A phenylalanine on a β-strand, just ahead of a leucine-arginine-proline loop, is the landmark of this site on the Tol-pal system-associated acyl-CoA thioesterase from Xanthomonadaceae. An 82-residue minibinder was varied against it one edit at a time, with each variant ranked against the best design so far. All structures and outcomes here come from computed predictions of the interface, and no affinity was measured.

Target sequence: MSIAPVFSIPTRVYWEDTDAGGVVYHAQYVAFLERARTEWLRAQGHGQELLRQNHDLVFAVRAMQLDFLRPARLDDLLDIGVRVIRCKRASVTFAQTIARGGETLLGAEVRVAALKASTFTPVALPDALYQEFKALEPSPTE

Starting binder: GKKLSNENVDIEVEVDKEKGVAKITMEQKKPGKLPKEIILRAHSLFFEMFMKVAEEAKKKSEEEAEQILYEFVKNQVMPVLQ

Folding the sequences together gives this model.
Amino acid sequence: MSIAPVFSIPTRVYWEDTDAGGVVYHAQYVAFLERARTEWLRAQGHGQELLRQNHDLVFAVRAMQLDFLRPARLDDLLDIGVRVIRCKRASVTFAQTIARGGETLLGAEVRVAALKASTFTPVALPDALYQEFKALEPSPTE
Amino acid sequence: GKKLSNENVDIEVEVDKEKGVAKITMEQKKPGKLPKEIILRAHSLFFEMFMKVAEEAKKKSEEEAEQILYEFVKNQVMPVLQ
Repeated sequence: MSIAPVFSIPTRVYWEDTDAGGVVYHAQYVAFLERARTEWLRAQGHGQELLRQNHDLVFAVRAMQLDFLRPARLDDLLDIGVRVIRCKRASVTFAQTIARGGETLLGAEVRVAALKASTFTPVALPDALYQEFKALEPSPTE
Repeated sequence: GKKLSNENVDIEVEVDKEKGVAKITMEQKKPGKLPKEIILRAHSLFFEMFMKVAEEAKKKSEEEAEQILYEFVKNQVMPVLQ
């Protein structure tokens, strides 16, 4: 069964992203995942700075589960996938993948908390945003 | 899986050799309390661990591989997260 397309962005592994053996540095995977979430949000019509300015809203990672399968290497062209799998009143959970040519190298489940930008305290998502993200949840199996 | 905890985080490590996956979960007890740089550093150490021990872990039992990951997290990651 073919998998429906999810949002993804291409990311090239450059020399600066790797150790001496040509394997991607520690922090770069997390950065790749974060950039993809940022671009996903932009594609939904929301700039992070505008959310801060207009809604006093920022997101912070509360929990992350990483499934490590294979390393990325210098000059790989990666596809960094993002989709919403659960939206709650004050948090959003993403399923993400890092793949090379269809082969999954890393899977991630990332839960972000909605916070007031001014105080860094928990806040409910604005209703419009909540409904938009809630509608993106996958349907129960079939 | 094997669990570690302090006042700031809960971490669990698990190895599933049938699926060929090492799974690391980190949950912050109070979101926003730890600086983003510290959280990123902790995740960077998880990737370093995976890169350094993956091949040796393939040669070991699930329990042995989990213990190796546990010891790395206990000795190298938890101190960063205090």

## Step 1: K23R

K23, on the binder's third strand, became arginine. The lysine had no contacts that could be trusted, because the starting design could not be placed reliably on the target. With K23R swapped in, the design ended up a stronger predicted binder, and the edit was carried forward.

R23 lay against target Q65 and formed a salt bridge with target D67. Both side chains are positive, so the gain probably came from arginine's longer reach and broad, flat guanidinium group.

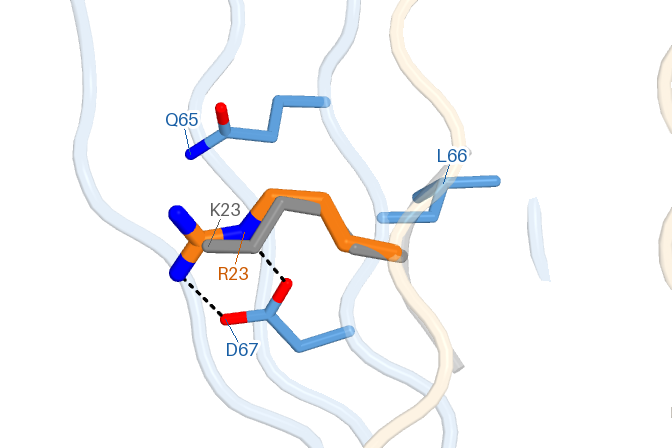
K23R beside target Q65, L66 and D67, with the old side chain in gray, the new one in orange and target residues in blue. Throughout, dashed lines are the polar contacts of just the one model drawn; the text follows the consensus of the predictions, so the two can differ.

## Step 2: M51F

M51, on the binder's first helix, rested on target P71 and was changed to phenylalanine. Predicted binding under M51F was about the same, so methionine stayed.

The ring reached target H26 and Y29 as well as P71. Elsewhere, binder K29 gained a backbone hydrogen bond to target R62, and binder P31 left target A113. In this setting, touching more of the target brought no clear benefit.

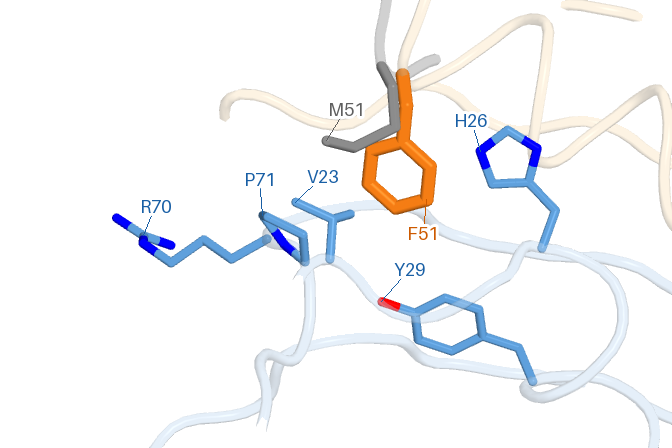
M51F with target V23, H26, Y29, R70 and P71.

## Step 3: F50G

Binder F50, on the same helix, lay against target F68 and L69, and glycine removed its side chain entirely. Once F50G was made, the modelled interaction was greatly strengthened, and the edit was kept.

G50 only grazed F68, but its neighbors gained contacts: binder F46 met target L66, and binder M51 reached target Y29 and R70. A backbone hydrogen bond between binder E48 and target H26 was lost. The bulky ring had probably propped the helix away from the target, and closer seating may have outweighed glycine's usual cost to a helix.

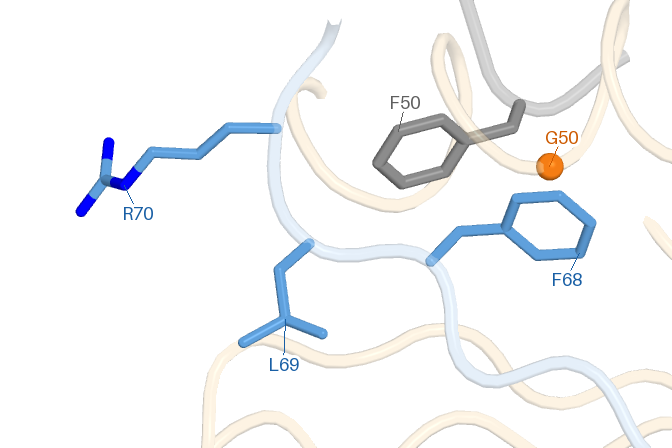
F50G with target F68, L69 and R70.

## Step 4: M51F

M51F was tried again, now next to G50. Here the binder's methionine touched target Y29, F68, R70, P71 and L106. The prediction was that, if this edit was made, the binder would bind far better, and F51 joined the best design so far.

The ring kept all those partners and added target L69. Binder H43 gained target V61, while binder A54 lost target F68. Only F50G separated this comparison from step 2, so the benefit depended on that edit. With the neighboring bulk gone, the ring could presumably settle into this largely nonpolar pocket and fill it better than a flexible methionine.

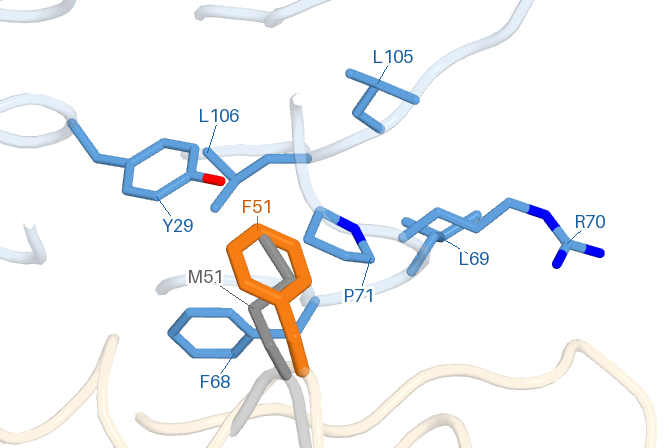
M51F among target Y29, F68, L69, R70, P71 and L106.

## Step 5: A22K

A22, on the binder's third strand, shared a backbone hydrogen bond with target F68 and was replaced by lysine. The expected effect on affinity was severely detrimental, and alanine was retained.

The backbone bond survived and binder A54 regained F68, so the contacts did not explain the drop. One possibility is that a long, charged side chain fits poorly beside the nonpolar packing around F68.

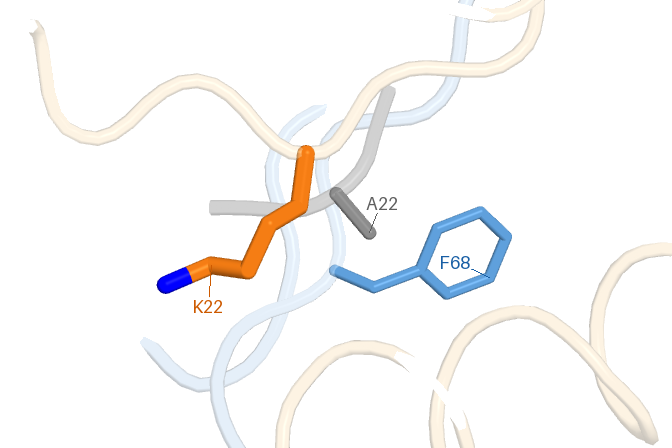
A22K next to target F68.

## Step 6: P31N

Binder P31, a loop residue leaning on target R62, became asparagine. The computed call for P31N was essentially unchanged binding relative to the best design so far, which kept its proline.

N31 had no lasting contact with the target. Binder Q28 traded a backbone hydrogen bond to R62 for another hydrogen bond to that residue, and binder H43 lost target V61. The proline's contact appeared to be dispensable.

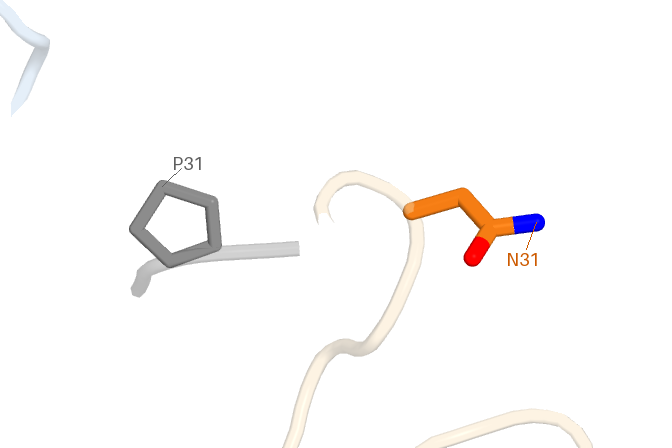
P31N, with the old binder laid onto the new pose and no target residue near enough to draw.

## Step 7: F51D

Aspartate replaced binder F51, which sat among target Y29, F68, L69, R70, P71 and L106. Swapping in F51D left a far weaker predicted binder, and the edit was dropped.

D51 touched only P71, and binder H43 shifted from target V61 to V30. A short carboxylate probably left the pocket unfilled and was costly to remove from water. Despite the positive charge of R70, no salt bridge appeared.

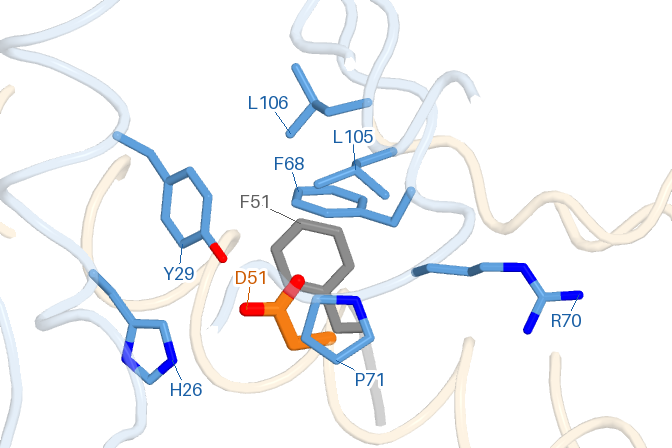
F51D with target H26, Y29, F68, R70, P71 and L106.

## Step 8: E27N

E27, on the binder's third strand, contacted target A63 and formed a salt bridge with target R111 before being changed to asparagine. Binding under E27N was predicted to be roughly preserved, and glutamate stayed.

N27 merely brushed target R62, A63 and R111, and binder K29 lost its backbone hydrogen bond to R62. The salt bridge seemed to contribute little overall, as often happens when water competes for both charges.

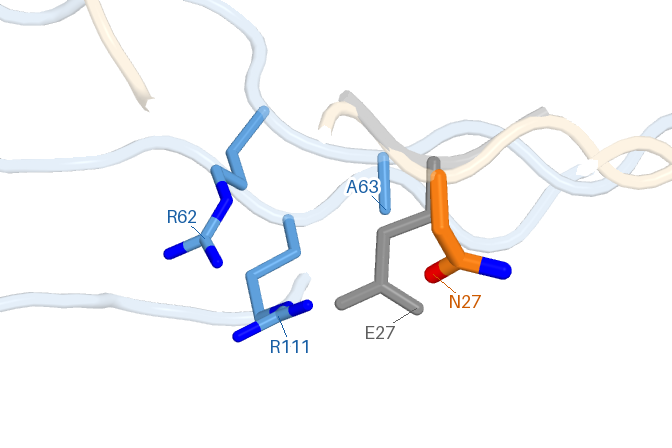
E27N near target R62, A63 and R111.

## Step 9: A22L

Binder A22, the backbone partner of target F68, was next changed to leucine. Once A22L was made, the predicted interaction was undermined, so alanine remained.

L22 kept the backbone bond and added packing against F68, but binder V21 lost target D67 and L69, and binder H43 lost target V61. Since leucine and lysine both ranked below alanine, size was the likely shared problem, with charge perhaps explaining lysine's larger penalty.

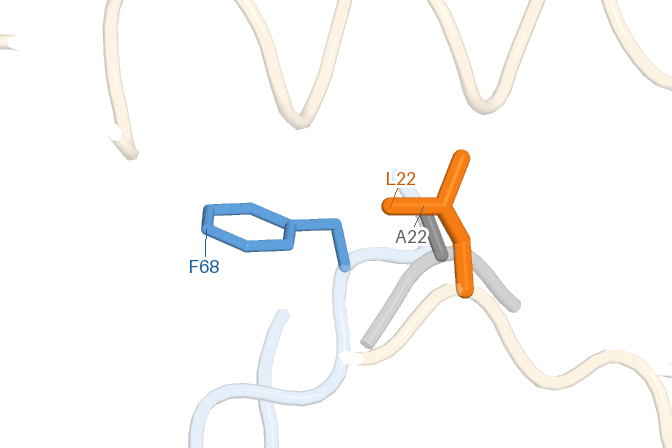
A22L next to target F68.

## Step 10: S44Y

Tyrosine replaced S44, a binder helix residue touching target H26 and A27. If given S44Y, the binder was expected to bind about equally well, and the edit was not taken up.

Y44 lay against target A27 and V30, while binder H43 lost target V61. There was apparently room for a large ring here, but exchanging one neighbor for another offered no clear gain.

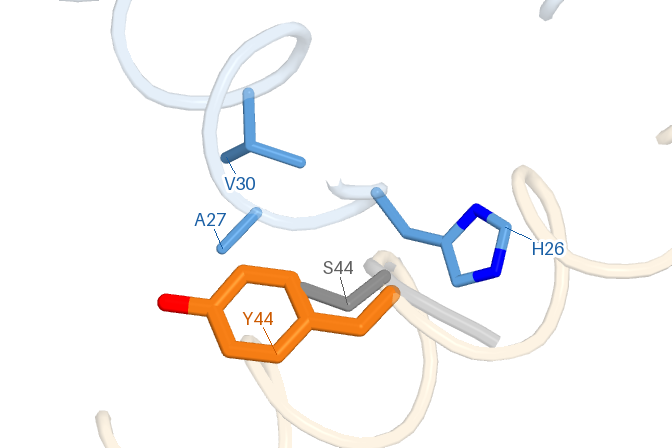
S44Y with target H26, A27 and V30.

## Step 11: V21T

V21, on the binder's third strand, contacted target D67 and L69 and became threonine. No real effect on affinity was expected, and valine stayed.

T21 held on to L69 but not D67. Threonine has much the same branched shape as valine, which probably sufficed despite its polar hydroxyl.

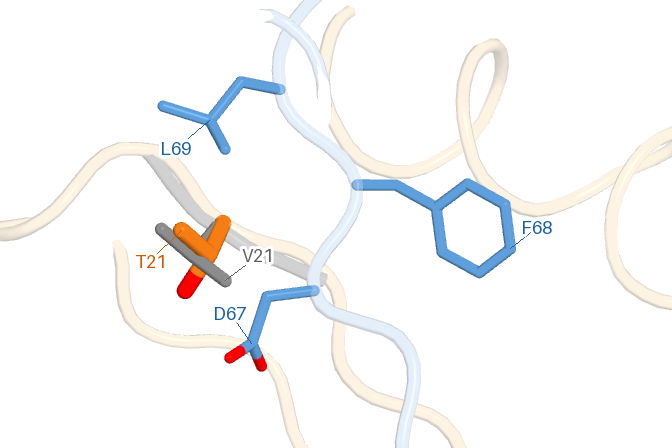
V21T with target D67, F68 and L69.

## Step 12: K29E

This edit reversed the charge of binder K29, a loop residue with a backbone hydrogen bond to target R62. The predicted binding call was about level with the best design so far, which was left as it was.

E29 made the same bond, and binder P31 picked up target A113 and L115. A backbone contact can survive a change of side chain, which may be why the charge mattered so little.

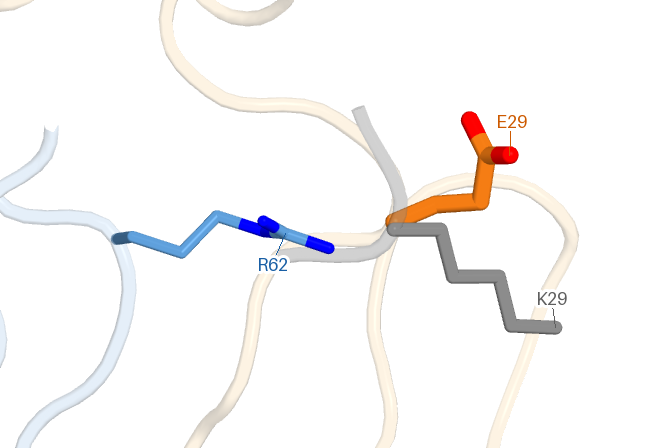
K29E beside target R62.

## Step 13: G50I

Binder G50, in only glancing contact with target F68, became isoleucine. With G50I swapped in, the design ended up a much weaker binder in the prediction, and glycine was retained.

I50 pressed on F68, but binder F46 lost target L66 and binder F51 lost target L69. Binder H43 moved from target V61 to V30, and binder P31 gained target A113 and L115. As with phenylalanine at position 50, bulk coincided with F46 missing L66, supporting the idea that a large side chain here acts as a wedge.

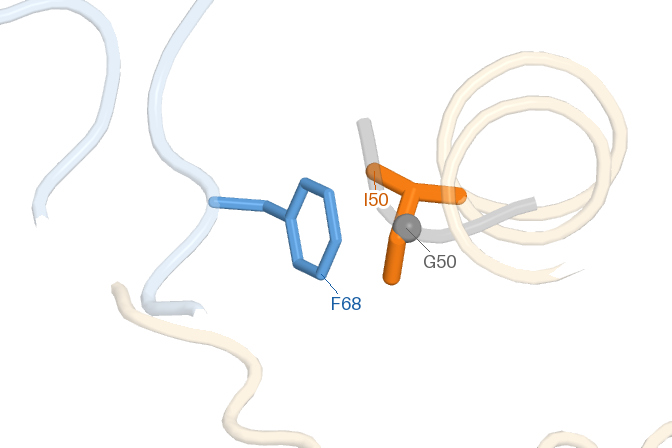
G50I next to target F68.

## Step 14: L40M

L40, on the binder's helix, touched target V30 and was replaced by methionine. Modelled binding under L40M was largely preserved, and leucine stayed.

M40 made no consistent contact with the target. That this cost so little suggested that position 40 was peripheral to the interface.

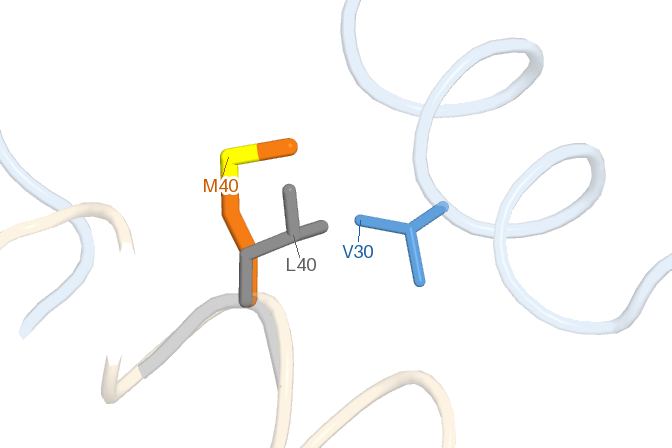
L40M near target V30.

## Step 15: F46K

Lysine replaced F46, the binder helix residue resting on target L66. Once F46K was made, the computed interaction was badly undermined, and the edit was discarded.

The variant could not be placed on the target with confidence, so no new contacts could be read. A charge in place of this ring may have disrupted nonpolar packing at the interface, within the binder's own fold, or both.

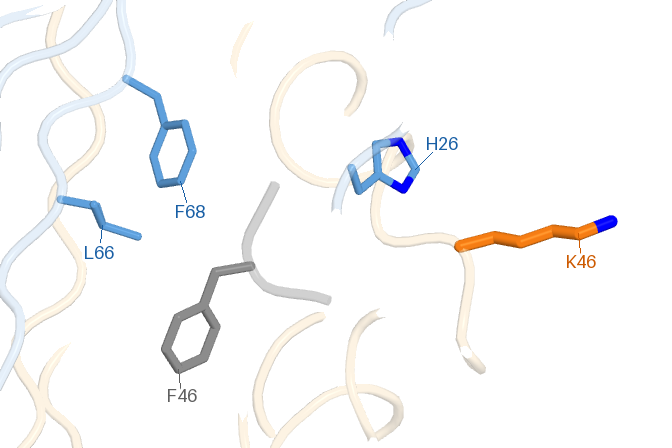
F46K, with the variant laid onto the earlier design's pose beside target H26, L66 and F68.

## Step 16: I24V

Binder I24 paired its backbone with target L66 and set its side chain against target F68. If shortened to valine, it was predicted to support binding about equally well, so isoleucine remained.

V24 kept both interactions, and binder F46 gained contact with F68. Both side chains are branched, nonpolar and suited to strands, so the extra carbon was apparently unnecessary.

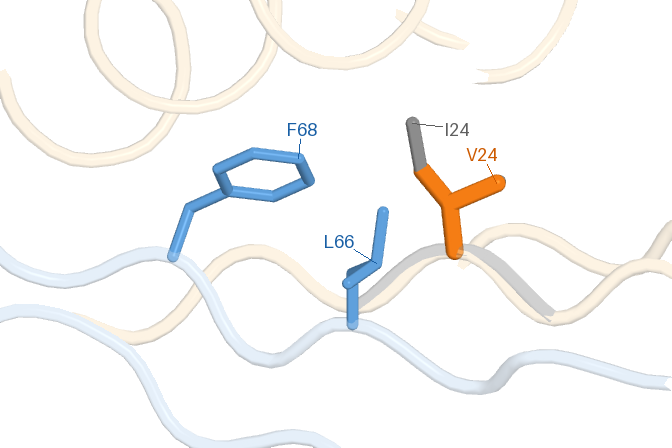
I24V with target L66 and F68.

## Step 17: F51L

Binder F51, in contact with target Y29, F68, L69, R70, P71 and L106, became leucine. The predicted effect on affinity was strongly detrimental, and phenylalanine was retained.

L51 still touched Y29, F68, R70 and P71 but missed L69 and L106. Binder A54 gained F68, and binder H43 lost target V61. Together with the methionine and aspartate variants, this suggested that the pocket needed the reach and flat shape of a ring as well as nonpolar character.

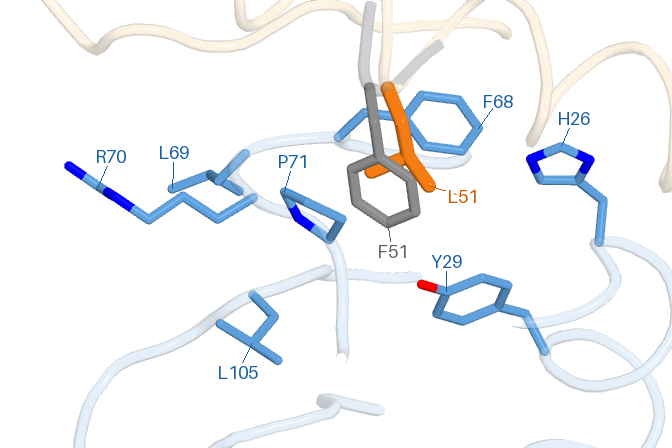
F51L with target H26, Y29, F68, L69, R70 and P71.

## The best design

The overall best was K23R/F50G/M51F, the design from step 4. It ranked far above the start in predicted binding, and its interface was modelled with confidence.

Final binder: GKKLSNENVDIEVEVDKEKGVARITMEQKKPGKLPKEIILRAHSLFFEMGFKVAEEAKKKSEEEAEQILYEFVKNQVMPVLQ

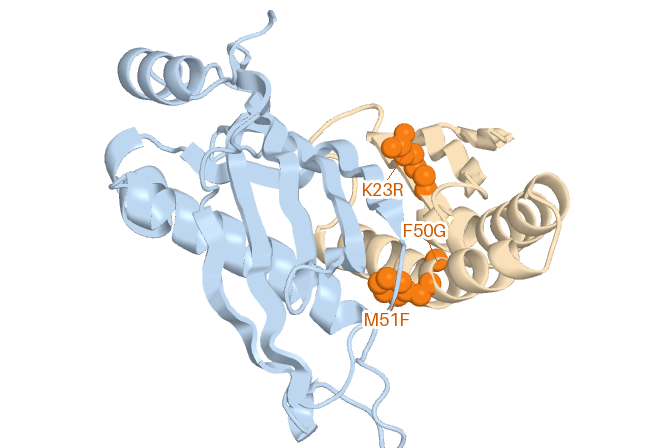
The whole final complex, with the target in pale blue, the binder in pale orange and the side chains changed by K23R/F50G/M51F as orange spheres.

## What this target wants

The predictions favored a binder strand paired with the target's strand. Binder A22, I24, M26 and Q28 made backbone hydrogen bonds to target F68, L66, M64 and R62, respectively. Along this binder strand, they preferred a small residue at 22 and arginine over lysine at 23, facing target Q65 and D67. Either isoleucine or valine served at 24.

They also favored a helix presenting aromatic side chains: binder F46 on target L66, and binder F51 in the pocket of target Y29, F68, L69, R70, P71 and L106. F51 paid off with glycine at 50 but not with phenylalanine there, so a neutral edit can merit another try after a neighbor changes. Binder F47 also lay across a broad patch including target Y29, V30 and F68, although it was never varied.

The edits tried at binder positions 21, 27, 29, 31, 40 and 44 made little predicted difference, even when contacts were lost. What the predictions argued against was bulk at 22 or 50, a charged residue in place of F46 or F51, and a smaller or more flexible substitute for the ring at 51.